The target is a polyketide cyclase/dehydrase from Bacteroidota.

Target sequence: MKQYHTSVTINGTLNEVWRELTNFKSYPAWNPIVGKLEGELKEGKKISTYIVPLNNTFYPVLLRYHENRELLWQGVLGAKFLLAAKHYYRLKAVTATQTELEHGEYFTGVIAYFLPKGFVKKMELAFEQHNILLKSNIENSR

Starting minibinder sequence: MTEAERAAHRLIRIIRKYDPLPDDPTDEDLADAKADMADFTEKYVNDDVSGDDVSEIFSIVGDLAQ

Predicted structure:
């Protein structure tokens, strides 16, 4: 199993962070991971995601869409035992005005075992950049 | 064809070999898939392959899988 997990503390309330995180129309302007996200935001439905580092569009299933708490989707390549990728965002209040975002992706299946360290590192760095930009967007909105 | 295109086509053939198998494979299918992926990695994903090279392979796989 391969995973990249990042976190950031943002000077904003749960609602402020969630609102920007789910402001999908803004993604093309700043998001270094998901350059575009469209579709019905209903659990069990596929969404359309343009993945910037892969320069291609994928259609994962939205697994969790819980306001102020969690956004989670899963893409599958072929069958789940070959490769499944879960992209997660989790919010936790640190204080009334500070929110911790946990942001990552983990892979299961045979193909995940063979993902090279260089690819994993490249993706991890992009997730960290995402967090920096999201934090900046929220904190500089005054 | 570029090396990334050759790798992507090989990877798609591996993926399609097991489609439409159920999500719960037999021990034999799992062993075969592991062997296929070990061979793929040795040939196309060695120590000199960058993260950008792998991203290109998966980008092309995304095109082929559609």
């Amino acid at each position: 199993m391969k995973q990249y997990h990042t976190s950031v503390t943002i000077n904003g309330t749960l609602n402020e962070v969630w609102r920007e995180l789910t402001n999908f129309k803004s993604y093309p302007a700043w998001n270094p991971i998901v350059g575009k996200l469209e579709g019905e935001l209903k659990e069990g439905k596929k969404i359309s995601t343009y993945i910037v580092p892969l320069n291609n569009t994928f259609y994962p299933v939205l697994l969790r869409y819980h306001e102020n708490r969690e956004l989670l989707w899963q893409g599958v390549l072929g069958a789940k035992f070959l490769l499944a990728a879960k992209h997660y965002y989790r919010l936790k209040a640190v204080t009334a005005t500070q929110t911790e975002l946990e942001h990552g992706e983990y892979f299961t299946g045979v193909i995940a075992y063979f993902l090279p360290k260089g690819f994993v590192k490249k993706m991890e760095l992009a997730f960290e950049q995402h967090n920096i930009l999201l934090k900046s967007n929220i904190e500089n909105s005054r | 064809m570029t090396e990334a295109e050759r790798a992507a086509h090989r990877l798609i053939r591996i993926i399609r070999k097991y489609d439409p198998l159920p999500d719960d494979p037999t021990d034999e299918d799992l062993a075969d898939a592991k062997a296929d992926m070990a061979d793929f990695t040795e040939k196309y994903v060695n120590d000199d392959v960058s993260g950008d090279d792998v991203s290109e392979i998966f980008s092309i796989v995304g095109d082929l899988a559609q």

All structures and binding effects here are computed predictions, so experiments might show something different.

## Mutant 1: tyrosine 18 to valine

Relative to the running best, here the starting design, changing tyrosine 18 to valine weakens the predicted association with the target. Tyr18, in the binder's first helix, rests against the target's loop residues Phe81 and Leu82. With valine, the binder cannot be placed reliably. A short, branched side chain probably fails to cover the hydrophobic surface that the ring reaches. Tyr18 stays.

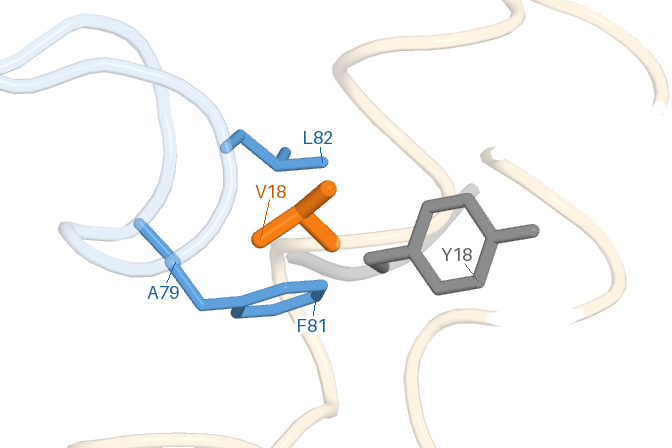
Tyrosine 18 (gray) to valine (orange), with the mutant laid onto the earlier design's pose and target Ala79, Phe81 and Leu82 in blue. Each close-up shows one of several predicted models, with close polar atoms joined by dashes; only those that persist from model to model count as bonds in the text.

## Mutant 2: glutamine 66 to methionine

The glutamine 66 to methionine mutant seems to have a lower predicted affinity than the running best. Gln66, the binder's last residue, only grazes target Asn56 and Thr57, and the mutant has no dependable modelled placement. Methionine has a similar length but lacks the hydrogen-bonding amide, which may make it a poor neighbour for this polar strand. The replacement is dropped.

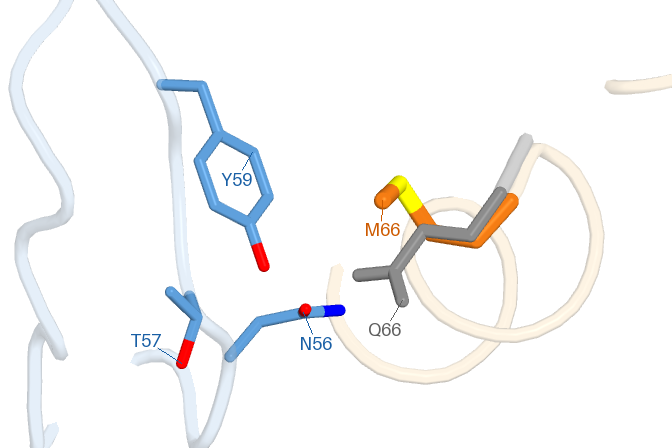
Glutamine 66 to methionine, beside target Asn56, Thr57 and Tyr59.

## Mutant 3: serine 59 to alanine

The computed outcome of changing serine 59 to alanine is a large loss in engagement of the target. From the binder's third helix, Ser59 hydrogen-bonds to the backbone of target Leu54 and Asn55, while its own backbone bonds to target Asn56. The mutant gives no trustworthy complex. Since alanine differs only in lacking the hydroxyl, that group likely helps anchor the helix. Ser59 is retained.

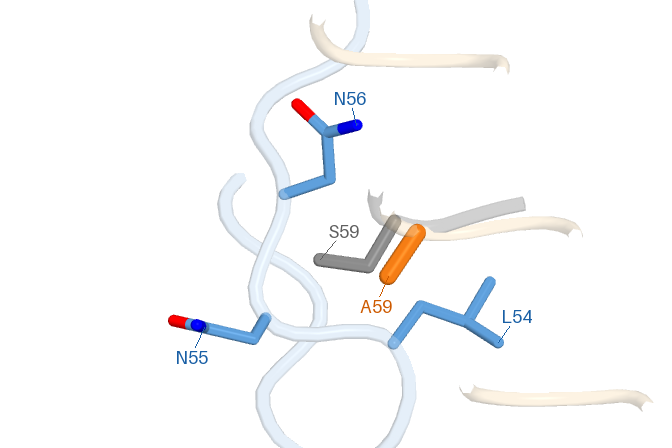
Serine 59 to alanine, with target Leu54, Asn55 and Asn56.

## Mutant 4: serine 55 to alanine

On changing serine 55 to alanine, predicted binding improves. Ser55, a turn before Ser59 in the binder, hydrogen-bonds to target Lys122. Alanine gives up that bond and nestles against target Phe119 and Lys122, and binder Phe58 also gains contact with Phe119. A close nonpolar fit is plausibly worth more here than a bond to a flexible lysine that water can also satisfy. This mutant becomes the running best.

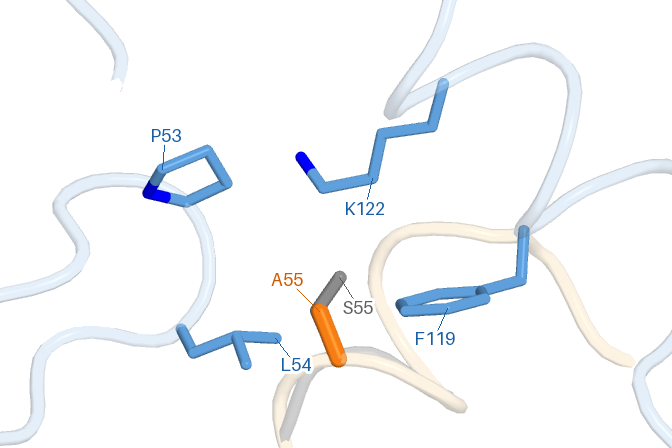
Serine 55 to alanine, with target Pro53, Leu54, Phe119 and Lys122.

## Mutant 5: alanine 33 to glutamate

Alanine 33 to glutamate is flagged by the prediction as probably far looser than the running best. Ala33, in the binder's second helix, sits against target Val110. With glutamate, no convincing arrangement emerges. A longer, charged side chain would likely crowd the valine and shed water with no polar partner in return. Ala33 stays.

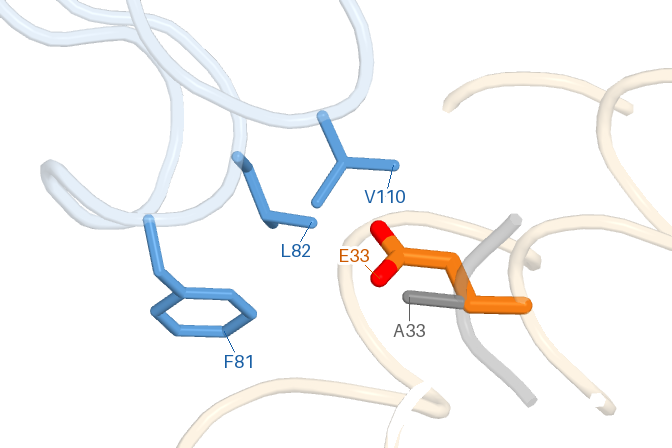
Alanine 33 to glutamate, near target Phe81, Leu82 and Val110.

## Mutant 6: valine 54 to leucine

If valine 54 is changed to leucine, binding is expected to weaken. At this position in the binder's third helix, both side chains lie against target Pro116 and Phe119, so the contacts do not explain the loss. Leucine's extra length may simply fit less comfortably. The binder keeps Val54.

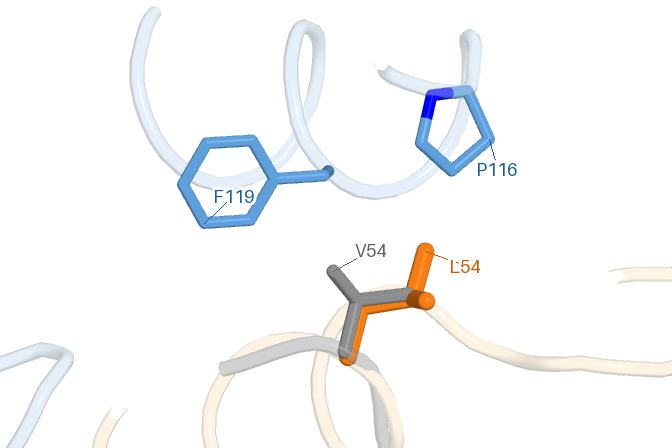
Valine 54 to leucine, with target Pro116 and Phe119.

## Mutant 7: aspartate 23 to glutamate

Relative to the running best, changing aspartate 23 to glutamate leaves the modelled association about the same. Asp23, in a binder loop, only brushes target Phe81, and glutamate makes no lasting contact. Keeping the charge at such a peripheral position presumably changes little. The replacement is not carried forward.

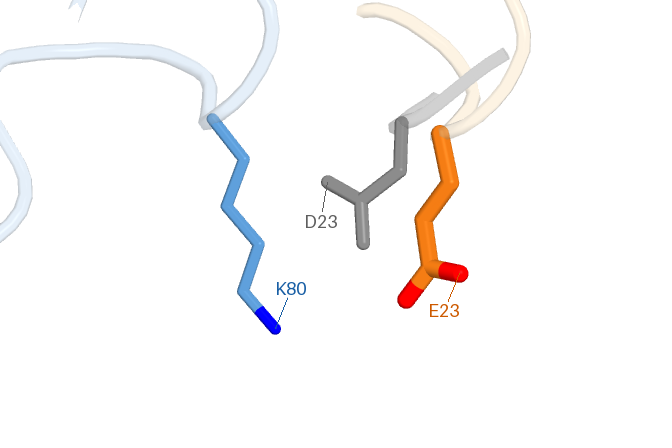
Aspartate 23 to glutamate, near target Lys80.

## Mutant 8: phenylalanine 58 to isoleucine

The phenylalanine 58 to isoleucine mutant appears roughly to match the running best in predicted affinity. Phe58, in the binder's third helix, meets target Leu115 and Phe119. Isoleucine keeps Phe119 and exchanges Leu115 for target Leu54, while binder Asp23 picks up target Lys80. One set of hydrophobic contacts seems to stand in for another. The binder retains Phe58.

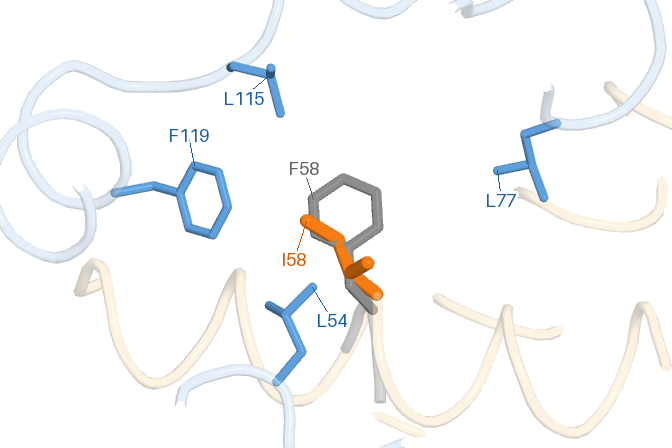
Phenylalanine 58 to isoleucine, among target Leu54, Leu77, Leu115 and Phe119.

## Mutant 9: methionine 37 to isoleucine

The predicted result of changing methionine 37 to isoleucine is a loss in engagement. Met37, in the binder's second helix, lies across target Val110, Ile111 and Phe114. Isoleucine touches the same residues, leaving the cause unclear. Flexible, unbranched methionine may mould to this patch better than a side chain that branches beside the backbone. Met37 stays.

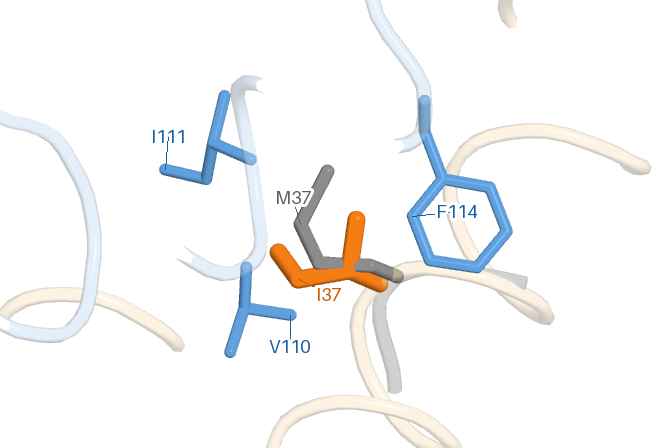
Methionine 37 to isoleucine, with target Val110, Ile111 and Phe114.

## Mutant 10: glutamine 66 to arginine

With glutamine 66 changed to arginine, modelled binding improves. The binder's terminal glutamine only skims target Asn56, Thr57 and Tyr59, whereas arginine hydrogen-bonds to Asn56 and the backbone of Thr57. Elsewhere, binder Asp23 settles against target Lys80 and bonds to its backbone. Arginine combines reach with hydrogen-bond donors, which may explain why it helps where methionine does not. Arg66 joins Ala55 in the running best.

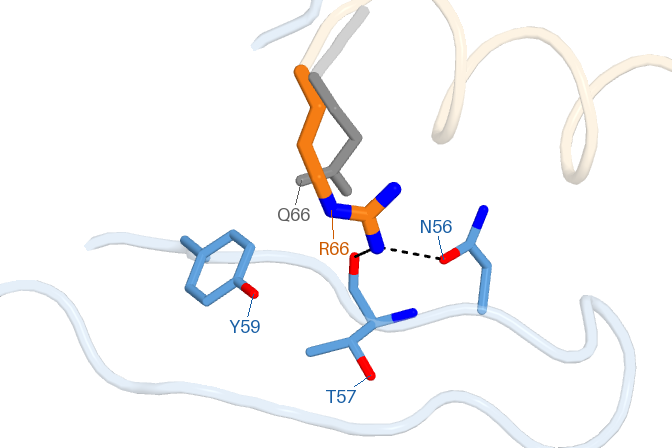
Glutamine 66 to arginine, beside target Asn56, Thr57 and Tyr59.

## Mutant 11: aspartate 19 to alanine

The prediction marks aspartate 19 to alanine as probably tighter than the running best. Asp19, in the binder's first helix, has no persistent partner on the target, but alanine tucks against target Gly78. Glycine leaves room for a close approach, which likely suits a methyl group better than a hydrated carboxylate. The gain comes even though binder Asp23 loses its contacts with target Lys80. Ala19 is carried forward.

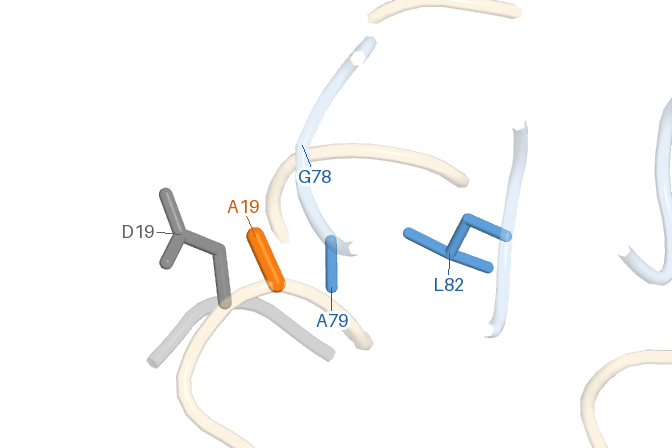
Aspartate 19 to alanine, with target Gly78, Ala79 and Leu82.

## Mutant 12: alanine 33 to glycine

If alanine 33 is changed to glycine, binding is predicted to weaken sharply. The binder loses the methyl group that meets target Val110, and its placement becomes uncertain. Glycine may also loosen the second helix. Taken with the glutamate result, this suggests that the position needs a small, nonpolar side chain that supports a helix. Ala33 remains.

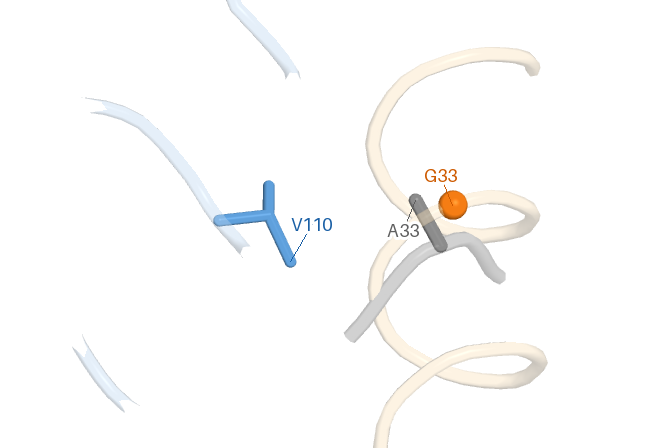
Alanine 33 to glycine, beside target Val110.

## Mutant 13: alanine 55 to tryptophan

Relative to the running best, changing alanine 55 to tryptophan greatly weakens the computed association. Binder Ala55 touches target Phe119 and Lys122, and tryptophan also reaches target Pro53, Leu54 and Met123. However, binder Ser59 and Arg66 lose their bonds to the backbone of target Asn55 and Thr57, respectively, and binder Val61 leaves target Leu77. The bulky ring probably wedges the third helix away, so local gains cost contacts farther along. Ala55 stays.

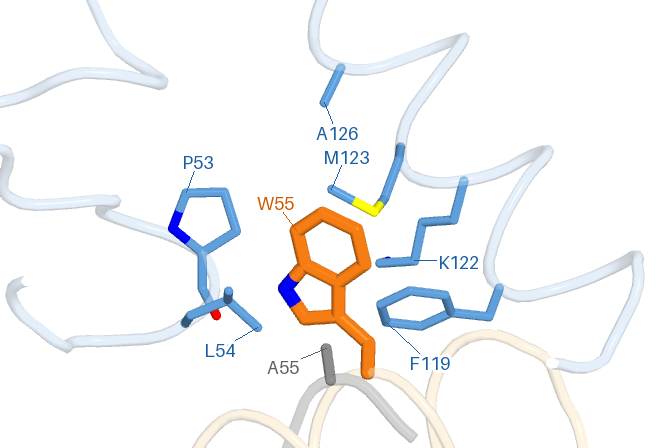
Alanine 55 to tryptophan, among target Pro53, Leu54, Phe119, Lys122 and Met123.

## Mutant 14: tyrosine 18 to valine

Made now alongside Ala19, Ala55 and Arg66, the tyrosine 18 to valine mutant seems to have a much lower predicted affinity than the running best. The binder again gives up the ring that covers target Phe81 and Leu82, and again cannot be positioned with confidence. The accumulated replacements apparently cannot make up for it. Tyr18 is kept.

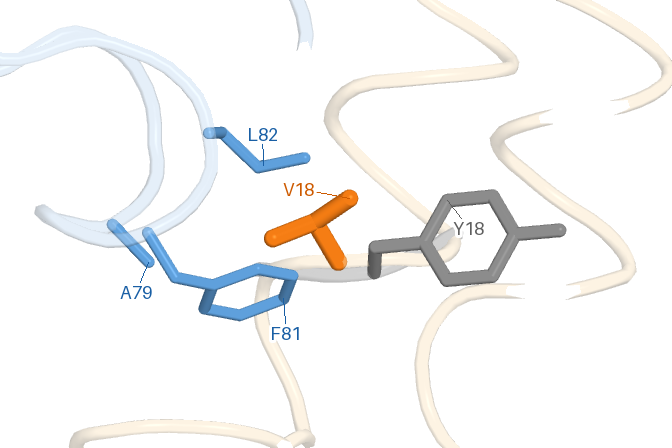
Tyrosine 18 to valine, laid onto the earlier design's pose, with target Ala79, Phe81 and Leu82.

## Mutant 15: leucine 30 to isoleucine

The modelled outcome of leucine 30 to isoleucine is essentially no change in engagement. Leu30, in the binder's second helix, makes glancing contact with target Phe81 and Val110, and isoleucine just grazes Val110. With so little contact, the branching of the side chain probably matters little. Leu30 remains.

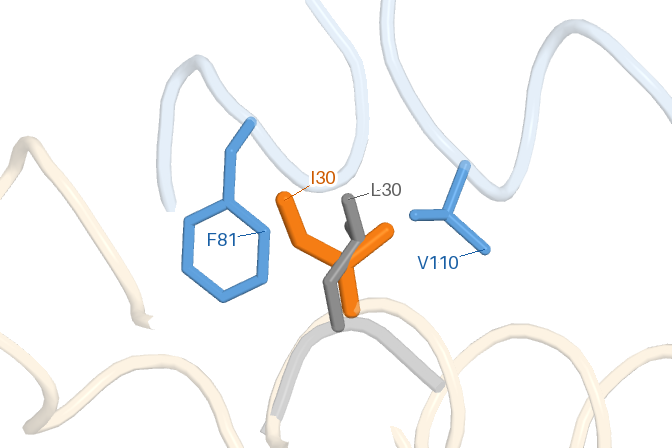
Leucine 30 to isoleucine, near target Phe81 and Val110.

## Mutant 16: aspartate 63 to leucine

On changing aspartate 63 to leucine, predicted binding suffers. Asp63, in the binder's third helix, hydrogen-bonds to target Asn56, whereas leucine finds no stable partner. Binder Ser59 also loses its bonds to target Leu54 and Asn56, and binder Ala55 parts from target Phe119, although the backbone of binder Phe58 gains a bond to Asn56. The aspartate seems to keep the helix aligned with the target strand, and it is retained.

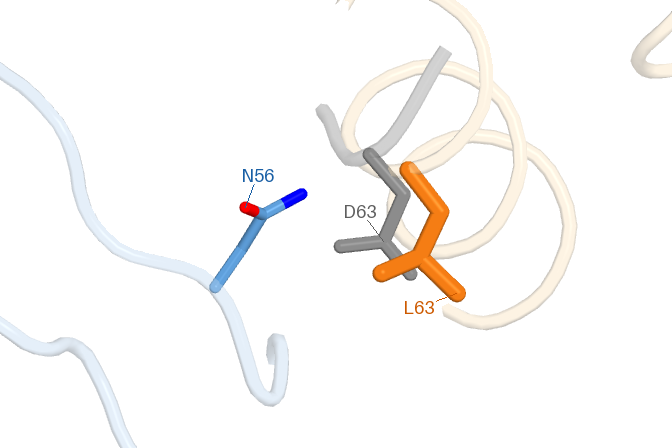
Aspartate 63 to leucine, beside target Asn56.

## Mutant 17: phenylalanine 58 to isoleucine

Tried in the current background, phenylalanine 58 to isoleucine is flagged as probably indistinguishable from the running best in predicted binding. Binder Phe58 now rests on target Leu77 and Leu115, while isoleucine meets target Leu54 and Phe119. This hydrophobic surface appears broad enough to accept either shape. The running best is unchanged.

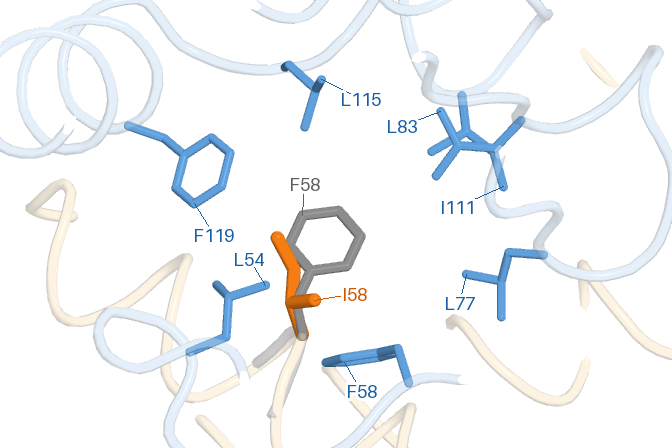
Binder phenylalanine 58 to isoleucine, among the target's Leu54, Phe58, Leu77, Leu115 and Phe119.

## Mutant 18: isoleucine 15 to methionine

If isoleucine 15 is changed to methionine, weaker binding is expected. Ile15, in the binder's first helix, bridges target Leu77 and Ile111. Methionine keeps Leu77 but trades Ile111 for target Gly78 and Leu82. Binder Val61 also loses Leu77, while binder Asp23 gains target Lys80. The more compact isoleucine may hold the cluster around Leu77 together better. Ile15 stays.

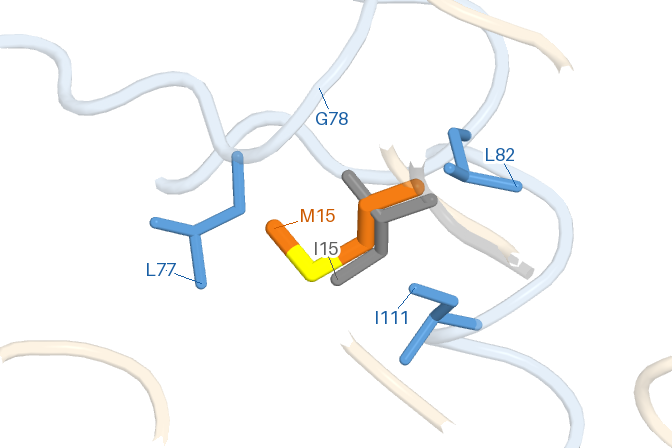
Isoleucine 15 to methionine, with target Leu77, Gly78, Leu82 and Ile111.

## Mutant 19: valine 45 to phenylalanine

Relative to the running best, changing valine 45 to phenylalanine strengthens the predicted association. In the binder loop after the second helix, both side chains lean on target Pro116, so no new partner accounts for the gain. Aromatic rings often stack well against proline, and phenylalanine may cover it more fully. Phe45 is carried forward.

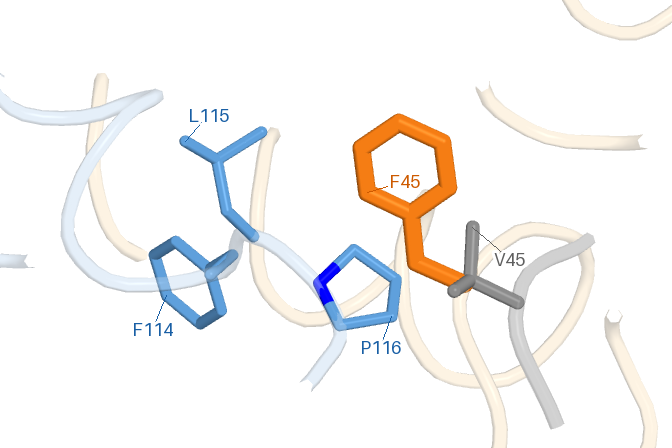
Valine 45 to phenylalanine, with target Phe114, Leu115 and Pro116.

## The resulting design and the target's preferences

The best design overall combines aspartate 19 to alanine, valine 45 to phenylalanine, serine 55 to alanine and glutamine 66 to arginine. Its predicted binding is far better than that of the start.

Final sequence: MTEAERAAHRLIRIIRKYAPLPDDPTDEDLADAKADMADFTEKYFNDDVSGDDVAEIFSIVGDLAR

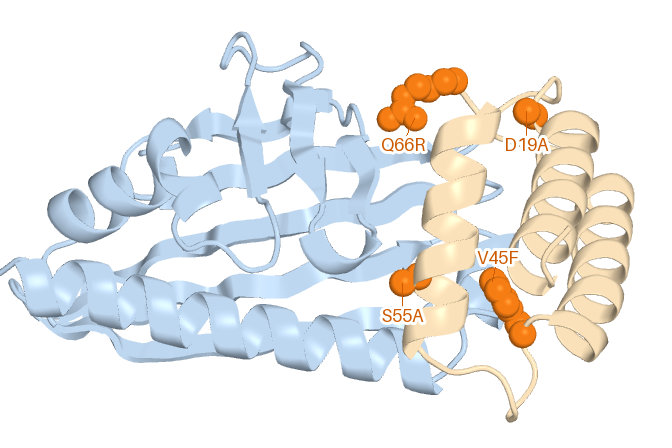
The whole final complex, with the target pale blue, the binder pale orange and the side chains that differ from the start as orange spheres.

The predictions favor a closely fitted hydrophobic face. On the binder's first helix, that means Ile15 against target Leu77 and Ile111, the ring of Tyr18 over target Phe81 and Leu82, and a small Ala19 beside target Gly78. The second helix does best with Ala33 at target Val110 and a flexible Met37 across the same patch, and the following loop with an aromatic Phe45 on target Pro116. In the third helix, compact Val54 and Ala55 suit target Phe119.

Along the target's strand, the predictions favor hydrogen-bonding side chains: the hydroxyl of binder Ser59, the carboxylate of binder Asp63 and the long donor of binder Arg66, all gathered around target Asn56. Binder positions 23, 30 and 58 tolerate the chemically similar replacements tried.

The predictions argue against nonpolar side chains at binder positions 63 and 66, and against treating hydrophobic residues as interchangeable at 15, 37 and 54. Most of all, they favor avoiding loss of the ring at 18 or the hydroxyl at 59, glutamate or glycine at 33, and bulk at 55.